Interviewer: The target is a type II toxin-antitoxin system RelE/ParE family toxin from Candidatus Wolfebacteria, with this sequence: MYKIVYTKVFERDFKKLDNSIAKRILDKISELAQNPHNIELLKHSPKDLPNLCKLRMGDWRILFWTDFKNKIITLYAVEHRSKIYRNLE

The starting nanobody, numbered sequentially, is: QVQLQESGGGLVQAGGSLRLSCAASGNISDIYFMGWYRQAPGKEREFVAAISKLGTTVYADSVKGRFTISRDNAKNTVYLQMNSLKPEDTAVYYCASDDGSYWGQGTQVTVSS

Backbone model:
């Protein structure tokens, strides 16, 4: 089972979510902690955020890092696909 | 390391109220989500409610409007106020971190008609 670490950026994003989306995100985080699957590496991670991964949930994306050796997942952000990933070119 | 212990369960008539407490032996202020889960006999464990360290709450649809989760980081305690209880709420209630790192032993809630 993976340990989940939360960042301040994720906290800011999560607070803005509707209750129904927030519950789905919590379910996905629990699934990710048990077995990190269906993850994709961002093609061009920002230079200060190397190796950032994403997990798709409908129109939403959870952005995170995975440390497979230490079994740690660090949640960075939650973004709606319509935002076009402006901060993650 | 955190150890969780639930209390406040019991037998209550339908329409009644109970308040569950989850006392932690360690500091929960660094645990971002704390939550309540429940498991009835012969059923899978289900999500009830969660609260972030900033106070953001999430509820299962079956309990929304009847249950209130709260968190007192200074007392290392999480609460679940359960109102308008129904026989369908009968279960063992567990306090846990959402990442599954810490779980309590559970407290029985029985709602009689």
């Amino acid at each position: 089972m993976y340990k989940i670490v939360y960042t301040k950026v994720f906290e800011r994003d999560f607070k803005k979510l509707d209750n129904s989306i927030a519950k789905r995100i919590l379910d996905k985080i629990s699934e990710l902690a048990q077995n990190p699957h269906n993850i994709e590496l961002l093609k061009h991670s920002p230079k200060d955020l190397p190796n950032l991964c994403k997990l798709r949930m409908g129109d939403w994306r959870i952005l995170f890092w995975t440390d497979f050796k230490n079994k740690i997942i660090t949640l960075y952000a939650v973004e709606h696909r319509s935002k076009i990933y402006r901060n993650l070119e | 390391q955190v150890q969780l212990q639930e209390s406040g369960g019991g037998l209550v008539q339908a329409g009644g109220s109970l308040r569950l407490s989850c006392a932690a032996s360690g500091n929960i202020s660094d645990i971002y989500f704390m939550g309540w889960y429940r498991q009835a006999p012969g059923k899978e464990r289900e999500f009830v409610a969660a609260i972030s360290k900033l106070g953001t709450t999430v509820y299962a649809d079956s309990v929304k409007g009847r249950f209130t989760i709260s968190r007192d980081n200074a007392k290392n305690t999480v609460y679940l106020q359960m109102n308008s209880l129904k026989p369908e709420d009968t279960a063992v209630y567990y306090c846990a971190s959402d990442d599954g790192s810490y779980w309590g032993q559970g407290t029985q809630v029985t709602v009689s008609s």

Designer: All structures and binding effects here are computed estimates that only experiments could confirm.

Interviewer: What does G100R do to the binder?

Designer: The modelled interaction gets stronger. With Gly100 in CDR3, the starting design has no reliably predicted binding mode. Arg100 forms a salt bridge with the target's Asp27 and rests against Ser30 on the same helix. Its long, positive side chain probably supplies an anchor that glycine cannot. This becomes the best design so far.

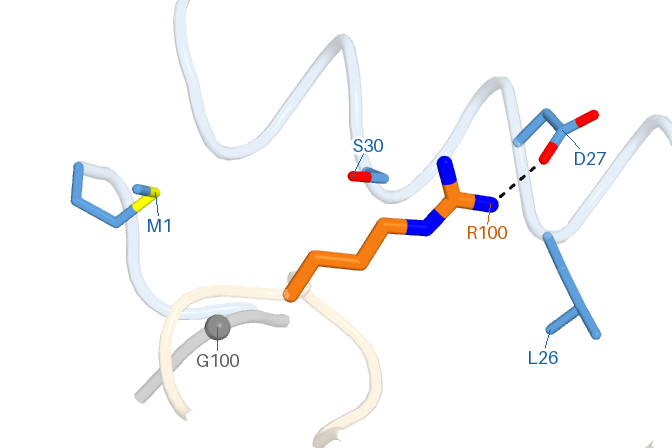
G100R near target Met1, Leu26, Asp27 and Ser30, with the old side chain gray, the new one orange and target residues blue. Each close-up shows one of several predicted models, with close polar atoms joined by dashes; a bond that most other predictions lack is treated as absent in the text.

Interviewer: What happens when L54Y/S101Q is added?

Designer: It outperforms the best design so far in silico, and both mutations carry forward. In CDR2, Tyr54 lies against the target's Glu11, as leucine does. In CDR3, Gln101 gives up serine's contact with target Met1. Elsewhere, binder Lys64 gains contact with target Asn19, while binder Asp98 loses its hydrogen bond to target Tyr6. These exchanges don't clearly explain the gain, and neither mutation can be credited alone.

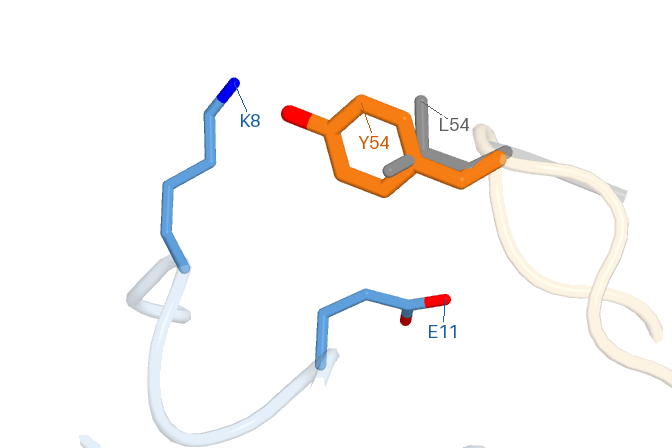
L54Y with target Lys8 and Glu11.

Interviewer: And S29F, in CDR1?

Designer: The modelled interaction is essentially unchanged, so the mutant is not kept. Neither serine nor phenylalanine makes lasting contact with the target, which may be why the extra bulk matters little.

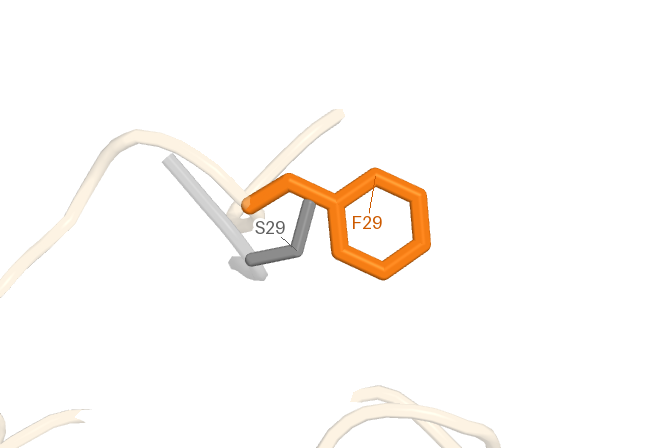
S29F, with no target residue close enough to draw.

Interviewer: How does F33Q/V58I/R100H fare?

Designer: It underperforms badly in silico, with no dependable placement on the target. In the best design so far, CDR1's Phe33 nestles against target Tyr6, Phe10, Phe14 and Leu26, while CDR2's Val58 meets target Phe14, Ala22, Lys23 and Leu26. Glutamine brings polarity to this largely hydrophobic patch, isoleucine adds bulk, and histidine is a short, mostly neutral substitute for Arg100. Any of them could contribute.

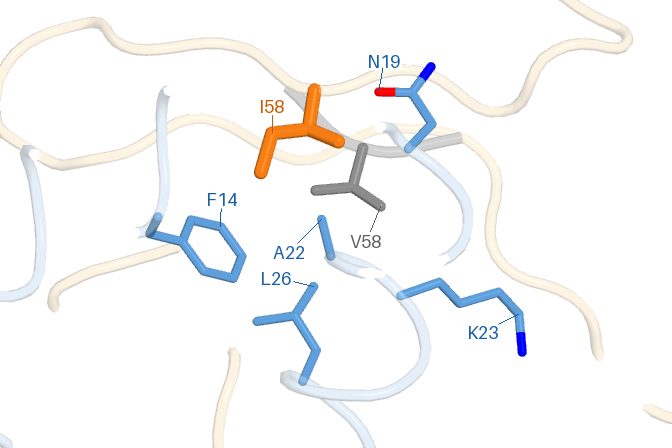
V58I with target Phe14, Asn19, Ala22, Lys23 and Leu26.

Interviewer: What about Y32F/V58K/R100Y?

Designer: The modelled interaction gets much weaker, and the binding mode becomes uncertain. CDR1's Tyr32 normally contacts target Tyr6 and hydrogen-bonds to target Glu11, and phenylalanine lacks its hydroxyl. Lys58 brings a charge to valine's greasy site, and Tyr100 cannot form a salt bridge with target Asp27. These possible costs can't be separated.

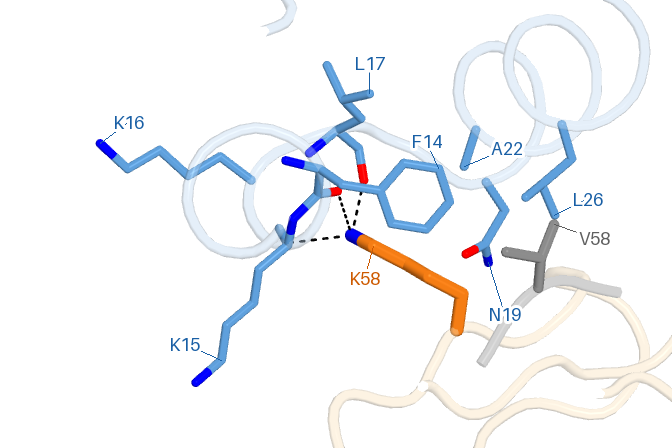
V58K with target Phe14, Lys15, Lys16, Leu17, Asn19, Ala22 and Leu26.

Interviewer: What does F33D do by itself?

Designer: This mutant falls far behind in silico and has no convincing docked position. Here the loss traces to one mutation. Aspartate removes the ring that sits among target Tyr6, Phe10, Phe14 and Leu26, and burying a carboxylate there is likely costly. I infer that this patch needs a hydrophobic partner.

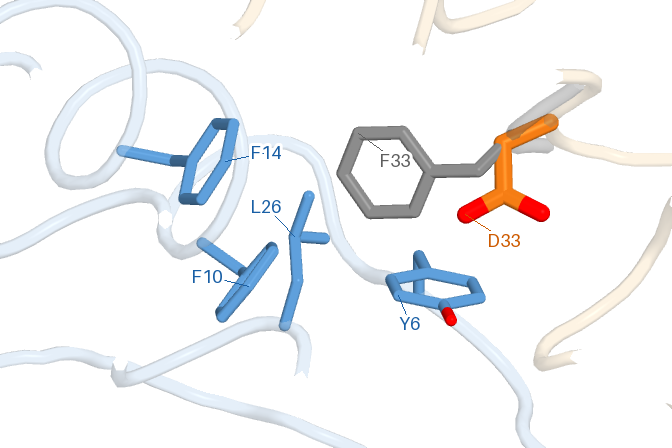
F33D laid onto the earlier design's pose, with target Tyr6, Phe10, Phe14 and Leu26.

Interviewer: Where does S52K/Y54D/Q101I lead?

Designer: To a much weaker modelled interaction, without a trustworthy arrangement. CDR2's Ser52 only grazes target Glu11, but lysine may be too long for that space despite its complementary charge. Asp54 replaces the ring beside Glu11 with a potentially repelling acid. Gln101 has no persistent contact to lose, so isoleucine's effect is unclear.

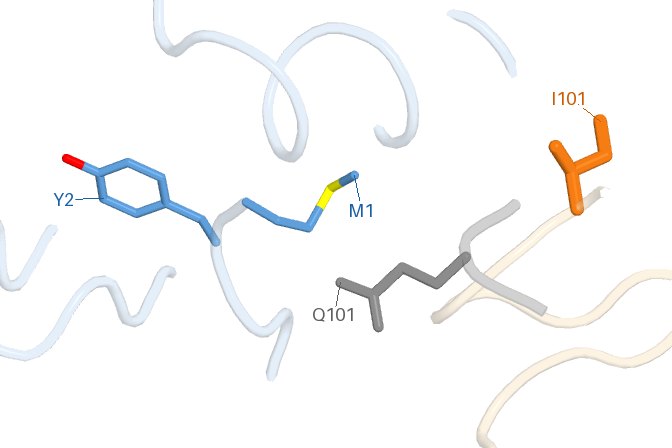
Q101I laid onto the earlier design's pose, with target Met1 and Tyr2.

Interviewer: How about S52Y/D99E?

Designer: It underperforms by a wide margin in silico, leaving the complex poorly defined. Tyrosine might crowd the spot where Ser52 approaches target Glu11. CDR3's Asp99 brushes target Tyr2, Ser30 and Ala33, and glutamate extends the same charge further. Those light contacts alone don't explain so large a loss.

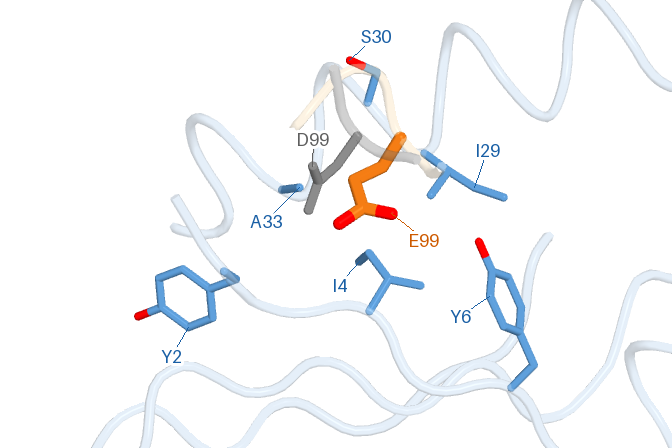
D99E with target Tyr2, Ile4, Tyr6, Ile29, Ser30 and Ala33.

Interviewer: Does Y59F change anything?

Designer: The modelled interaction holds about level, and the mutation is not adopted. Both residues at this CDR2 position make a backbone hydrogen bond to target Asn19, so the tyrosine hydroxyl appears dispensable.

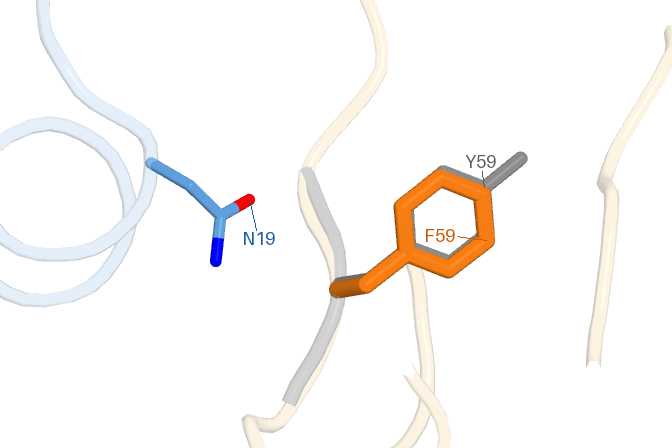
Y59F with target Asn19.

Interviewer: What comes of Y32H/R100E?

Designer: A steep drop in silico, with no settled binding mode. Histidine may be too short to reproduce Tyr32's contacts with target Tyr6 and Glu11. Glu100 reverses the charge that pairs with target Asp27, plausibly turning attraction into repulsion, though its share of the loss is unknown.

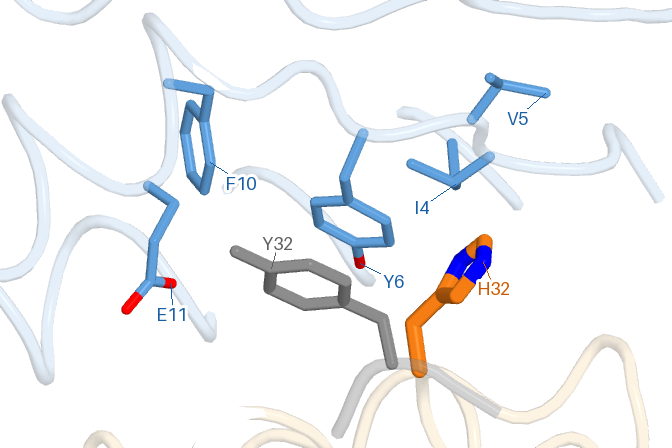
Y32H laid onto the earlier design's pose, with target Ile4, Val5, Tyr6, Phe10 and Glu11.

Interviewer: And T56G, in CDR2?

Designer: The modelled interaction gets weaker. Thr56 hydrogen-bonds to target Glu11 and leans on target Phe14 and Lys15. Glycine still bonds to Glu11 through its backbone, and binder Tyr54 gains a backbone hydrogen bond to Lys15, but threonine's packing is gone. That suggests hydrogen bonds alone don't replace a side chain that fills the space.

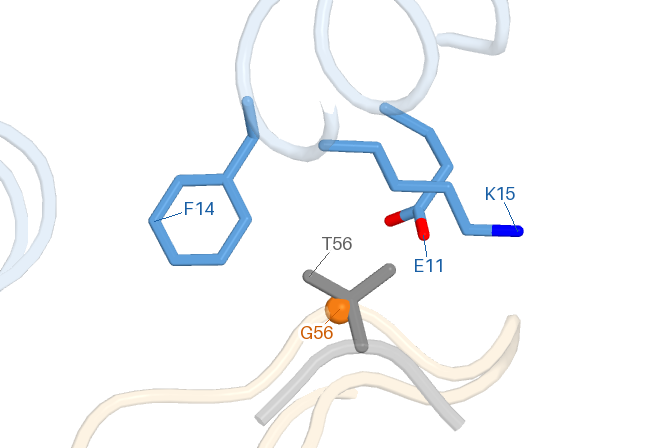
T56G with target Glu11, Phe14 and Lys15.

Interviewer: What is the result for Y32L/Y59N?

Designer: It underperforms heavily in silico and cannot be placed with confidence. Leucine lacks both the ring and the hydroxyl that Tyr32 offers target Tyr6 and Glu11. Asn59 could in principle keep the backbone bond to target Asn19, so I suspect position 32 more, although losing the ring at 59 may also matter.

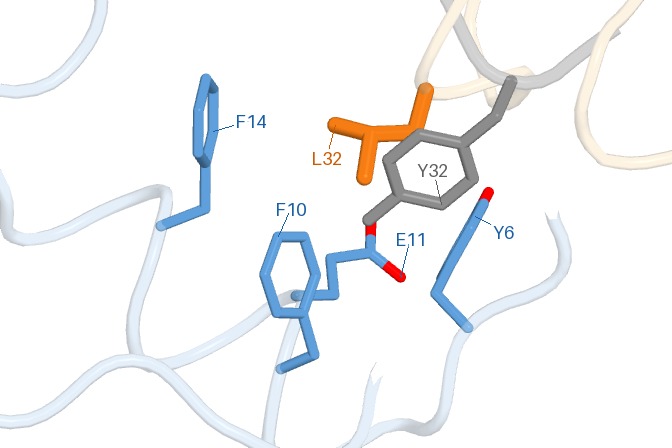
Y32L with target Tyr6, Phe10, Glu11 and Phe14.

Interviewer: How does S52R/Y54Q/D99L compare?

Designer: The modelled interaction is far weaker, and no reliable complex emerges. Arginine is much larger than Ser52, and glutamine removes Tyr54's ring, both beside target Glu11. Leu99 puts a nonpolar group where aspartate skims target Ser30 and Ala33, but its effect can't be read in this company.

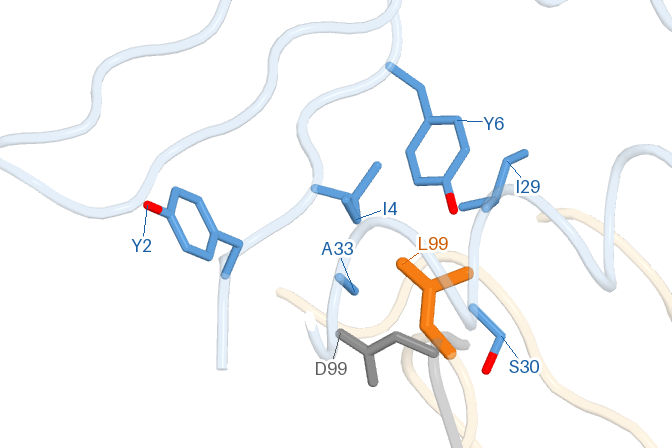
D99L laid onto the earlier design's pose, with target Tyr2, Ile4, Tyr6, Ile29, Ser30 and Ala33.

Interviewer: What about Y32W/V58F/Q101Y?

Designer: This mutant greatly underperforms in silico, and its docking is unresolved. Tryptophan may not fit Tyr32's place by target Tyr6 and Glu11, and phenylalanine could overfill Val58's site by target Phe14 and Leu26. Tyr101 replaces a residue with no stable contact. Crowding is a plausible explanation, but unproven.

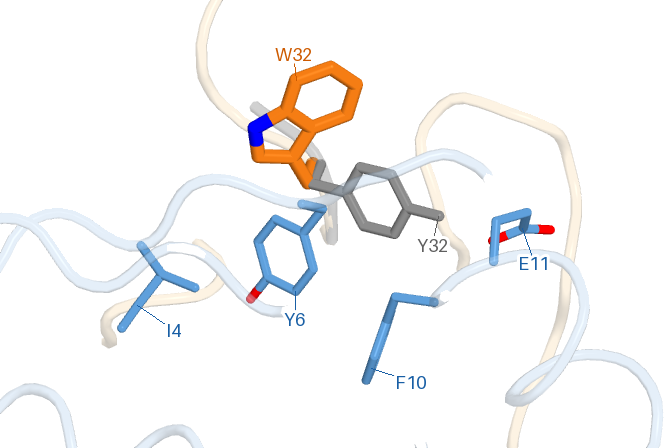
Y32W laid onto the earlier design's pose, with target Ile4, Tyr6, Phe10 and Glu11.

Interviewer: And Y54E/Y59E?

Designer: The modelled interaction weakens sharply. Glu54 puts a negative charge close to target Glu11 in place of tyrosine's contact, which probably causes repulsion. Glu59 loses the backbone hydrogen bond and only skims target Asn19. Binder Asp30 gains a salt bridge with target Lys3, and binder Asp98 contacts and hydrogen-bonds to target Tyr6, but these don't compensate.

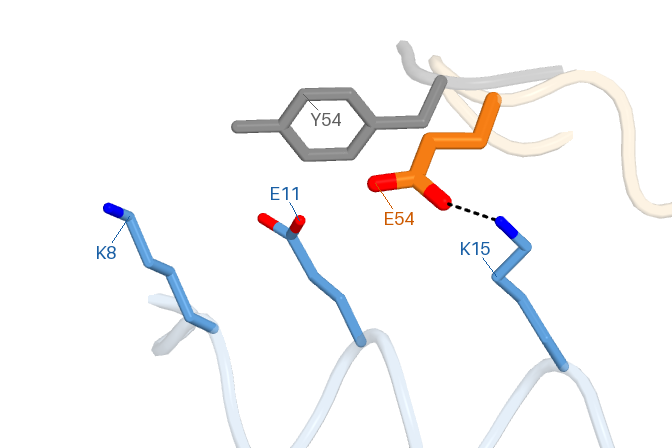
Y54E with target Lys8, Glu11 and Lys15.

Interviewer: What does D99G do?

Designer: It performs about the same in silico and is not kept. Aspartate's faint contacts with target Tyr2, Ser30 and Ala33 become equally faint ones with Met1, Ser30 and Ala33, while binder Asp30 pairs with target Lys3. The acid at 99 seems to contribute little.

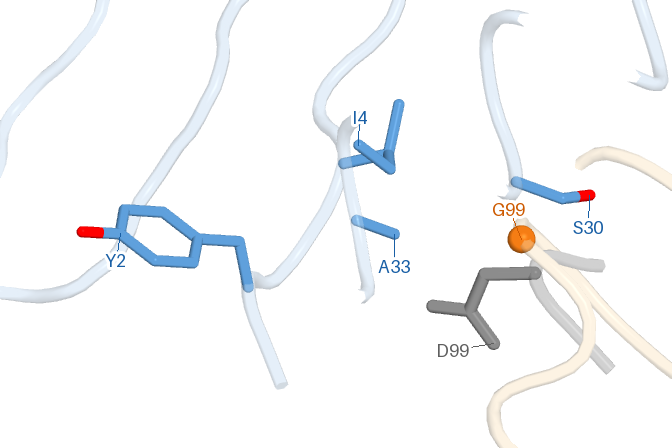
D99G with target Tyr2, Ile4, Ser30 and Ala33.

Interviewer: How does Y32F/S52R/D99N turn out?

Designer: Far weaker in the model, with no credible binding mode. Phe32 lacks the hydroxyl for target Glu11, and Arg52 may crowd that same residue. Since glycine is tolerated at 99, losing the charge to asparagine is a less likely cause.

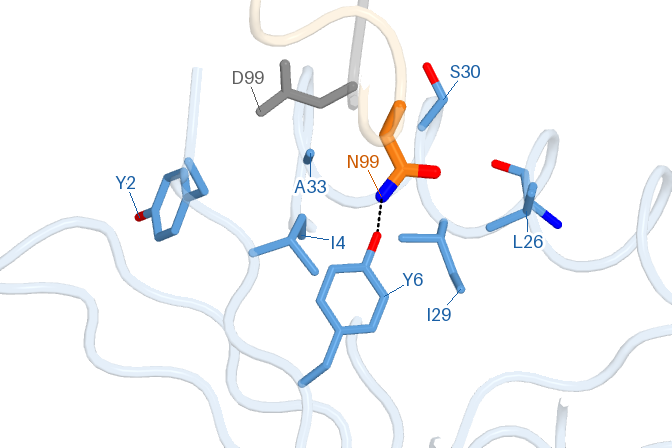
D99N with target Tyr2, Ile4, Tyr6, Leu26, Ile29, Ser30 and Ala33.

Interviewer: And S29F/M34L/D99V?

Designer: The modelled interaction gets stronger, and all three mutations are kept. Where aspartate only grazes the surface, Val99 settles against Ile29, Ser30 and Ala33 of the target helix, and binder Asp98 gains contact with target Tyr6. CDR1 positions 29 and 34 have no sustained target contact before or after. Valine's compact, nonpolar fit is the likeliest explanation, since S29F alone is neutral, but an indirect effect of Leu34 remains possible.

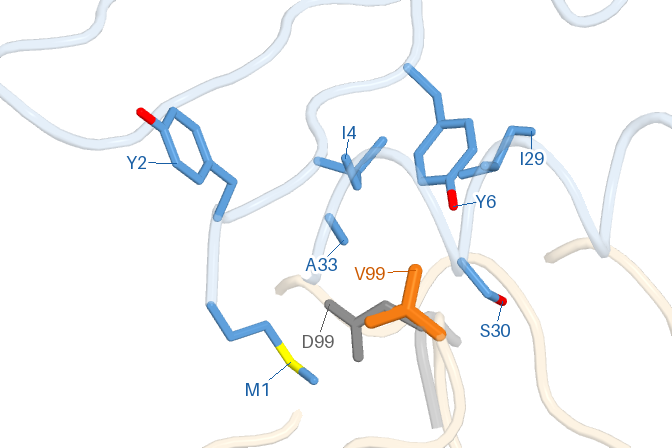
D99V with target Met1, Tyr2, Ile4, Tyr6, Ile29, Ser30 and Ala33.

Interviewer: Which design is best overall?

Designer: That mutant, which carries S29F/M34L/L54Y/D99V/G100R/S101Q relative to the start. It far outperforms the start in silico and has a confidently predicted interface. Its sequence is: QVQLQESGGGLVQAGGSLRLSCAASGNIFDIYFLGWYRQAPGKEREFVAAISKYGTTVYADSVKGRFTISRDNAKNTVYLQMNSLKPEDTAVYYCASDVRQYWGQGTQVTVSS

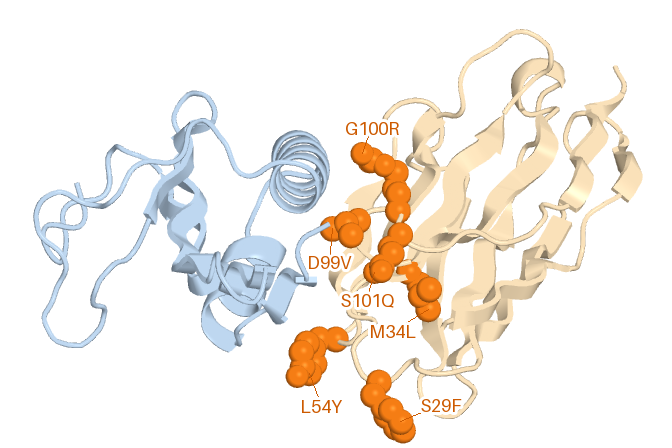
The final complex, with the target pale blue, the binder pale orange and side chains that differ from the start as orange spheres.

Interviewer: So what does this target want from a binder?

Designer: The predictions favor a hydrophobic centre, with binder Phe33, Val58 and framework Phe47 covering the patch around target Phe14 and Leu26, and compact Val99 beside target Ile29 and Ala33. Around it, they favor complementary charges: binder Arg100 for target Asp27, and binder Asp30 for target Lys3. Target Glu11 takes hydrogen bonds from binder Tyr32, Ser52 and Thr56, with Tyr54's ring alongside, while the backbone of binder residue 59 bonds to target Asn19.

They most clearly disfavor an acid at binder position 33 and removing the side chain at 56. They also argue against replacing Tyr32 or Arg100, enlarging Ser52 or Val58, and placing an acid at 54, though that evidence comes only from combined mutations.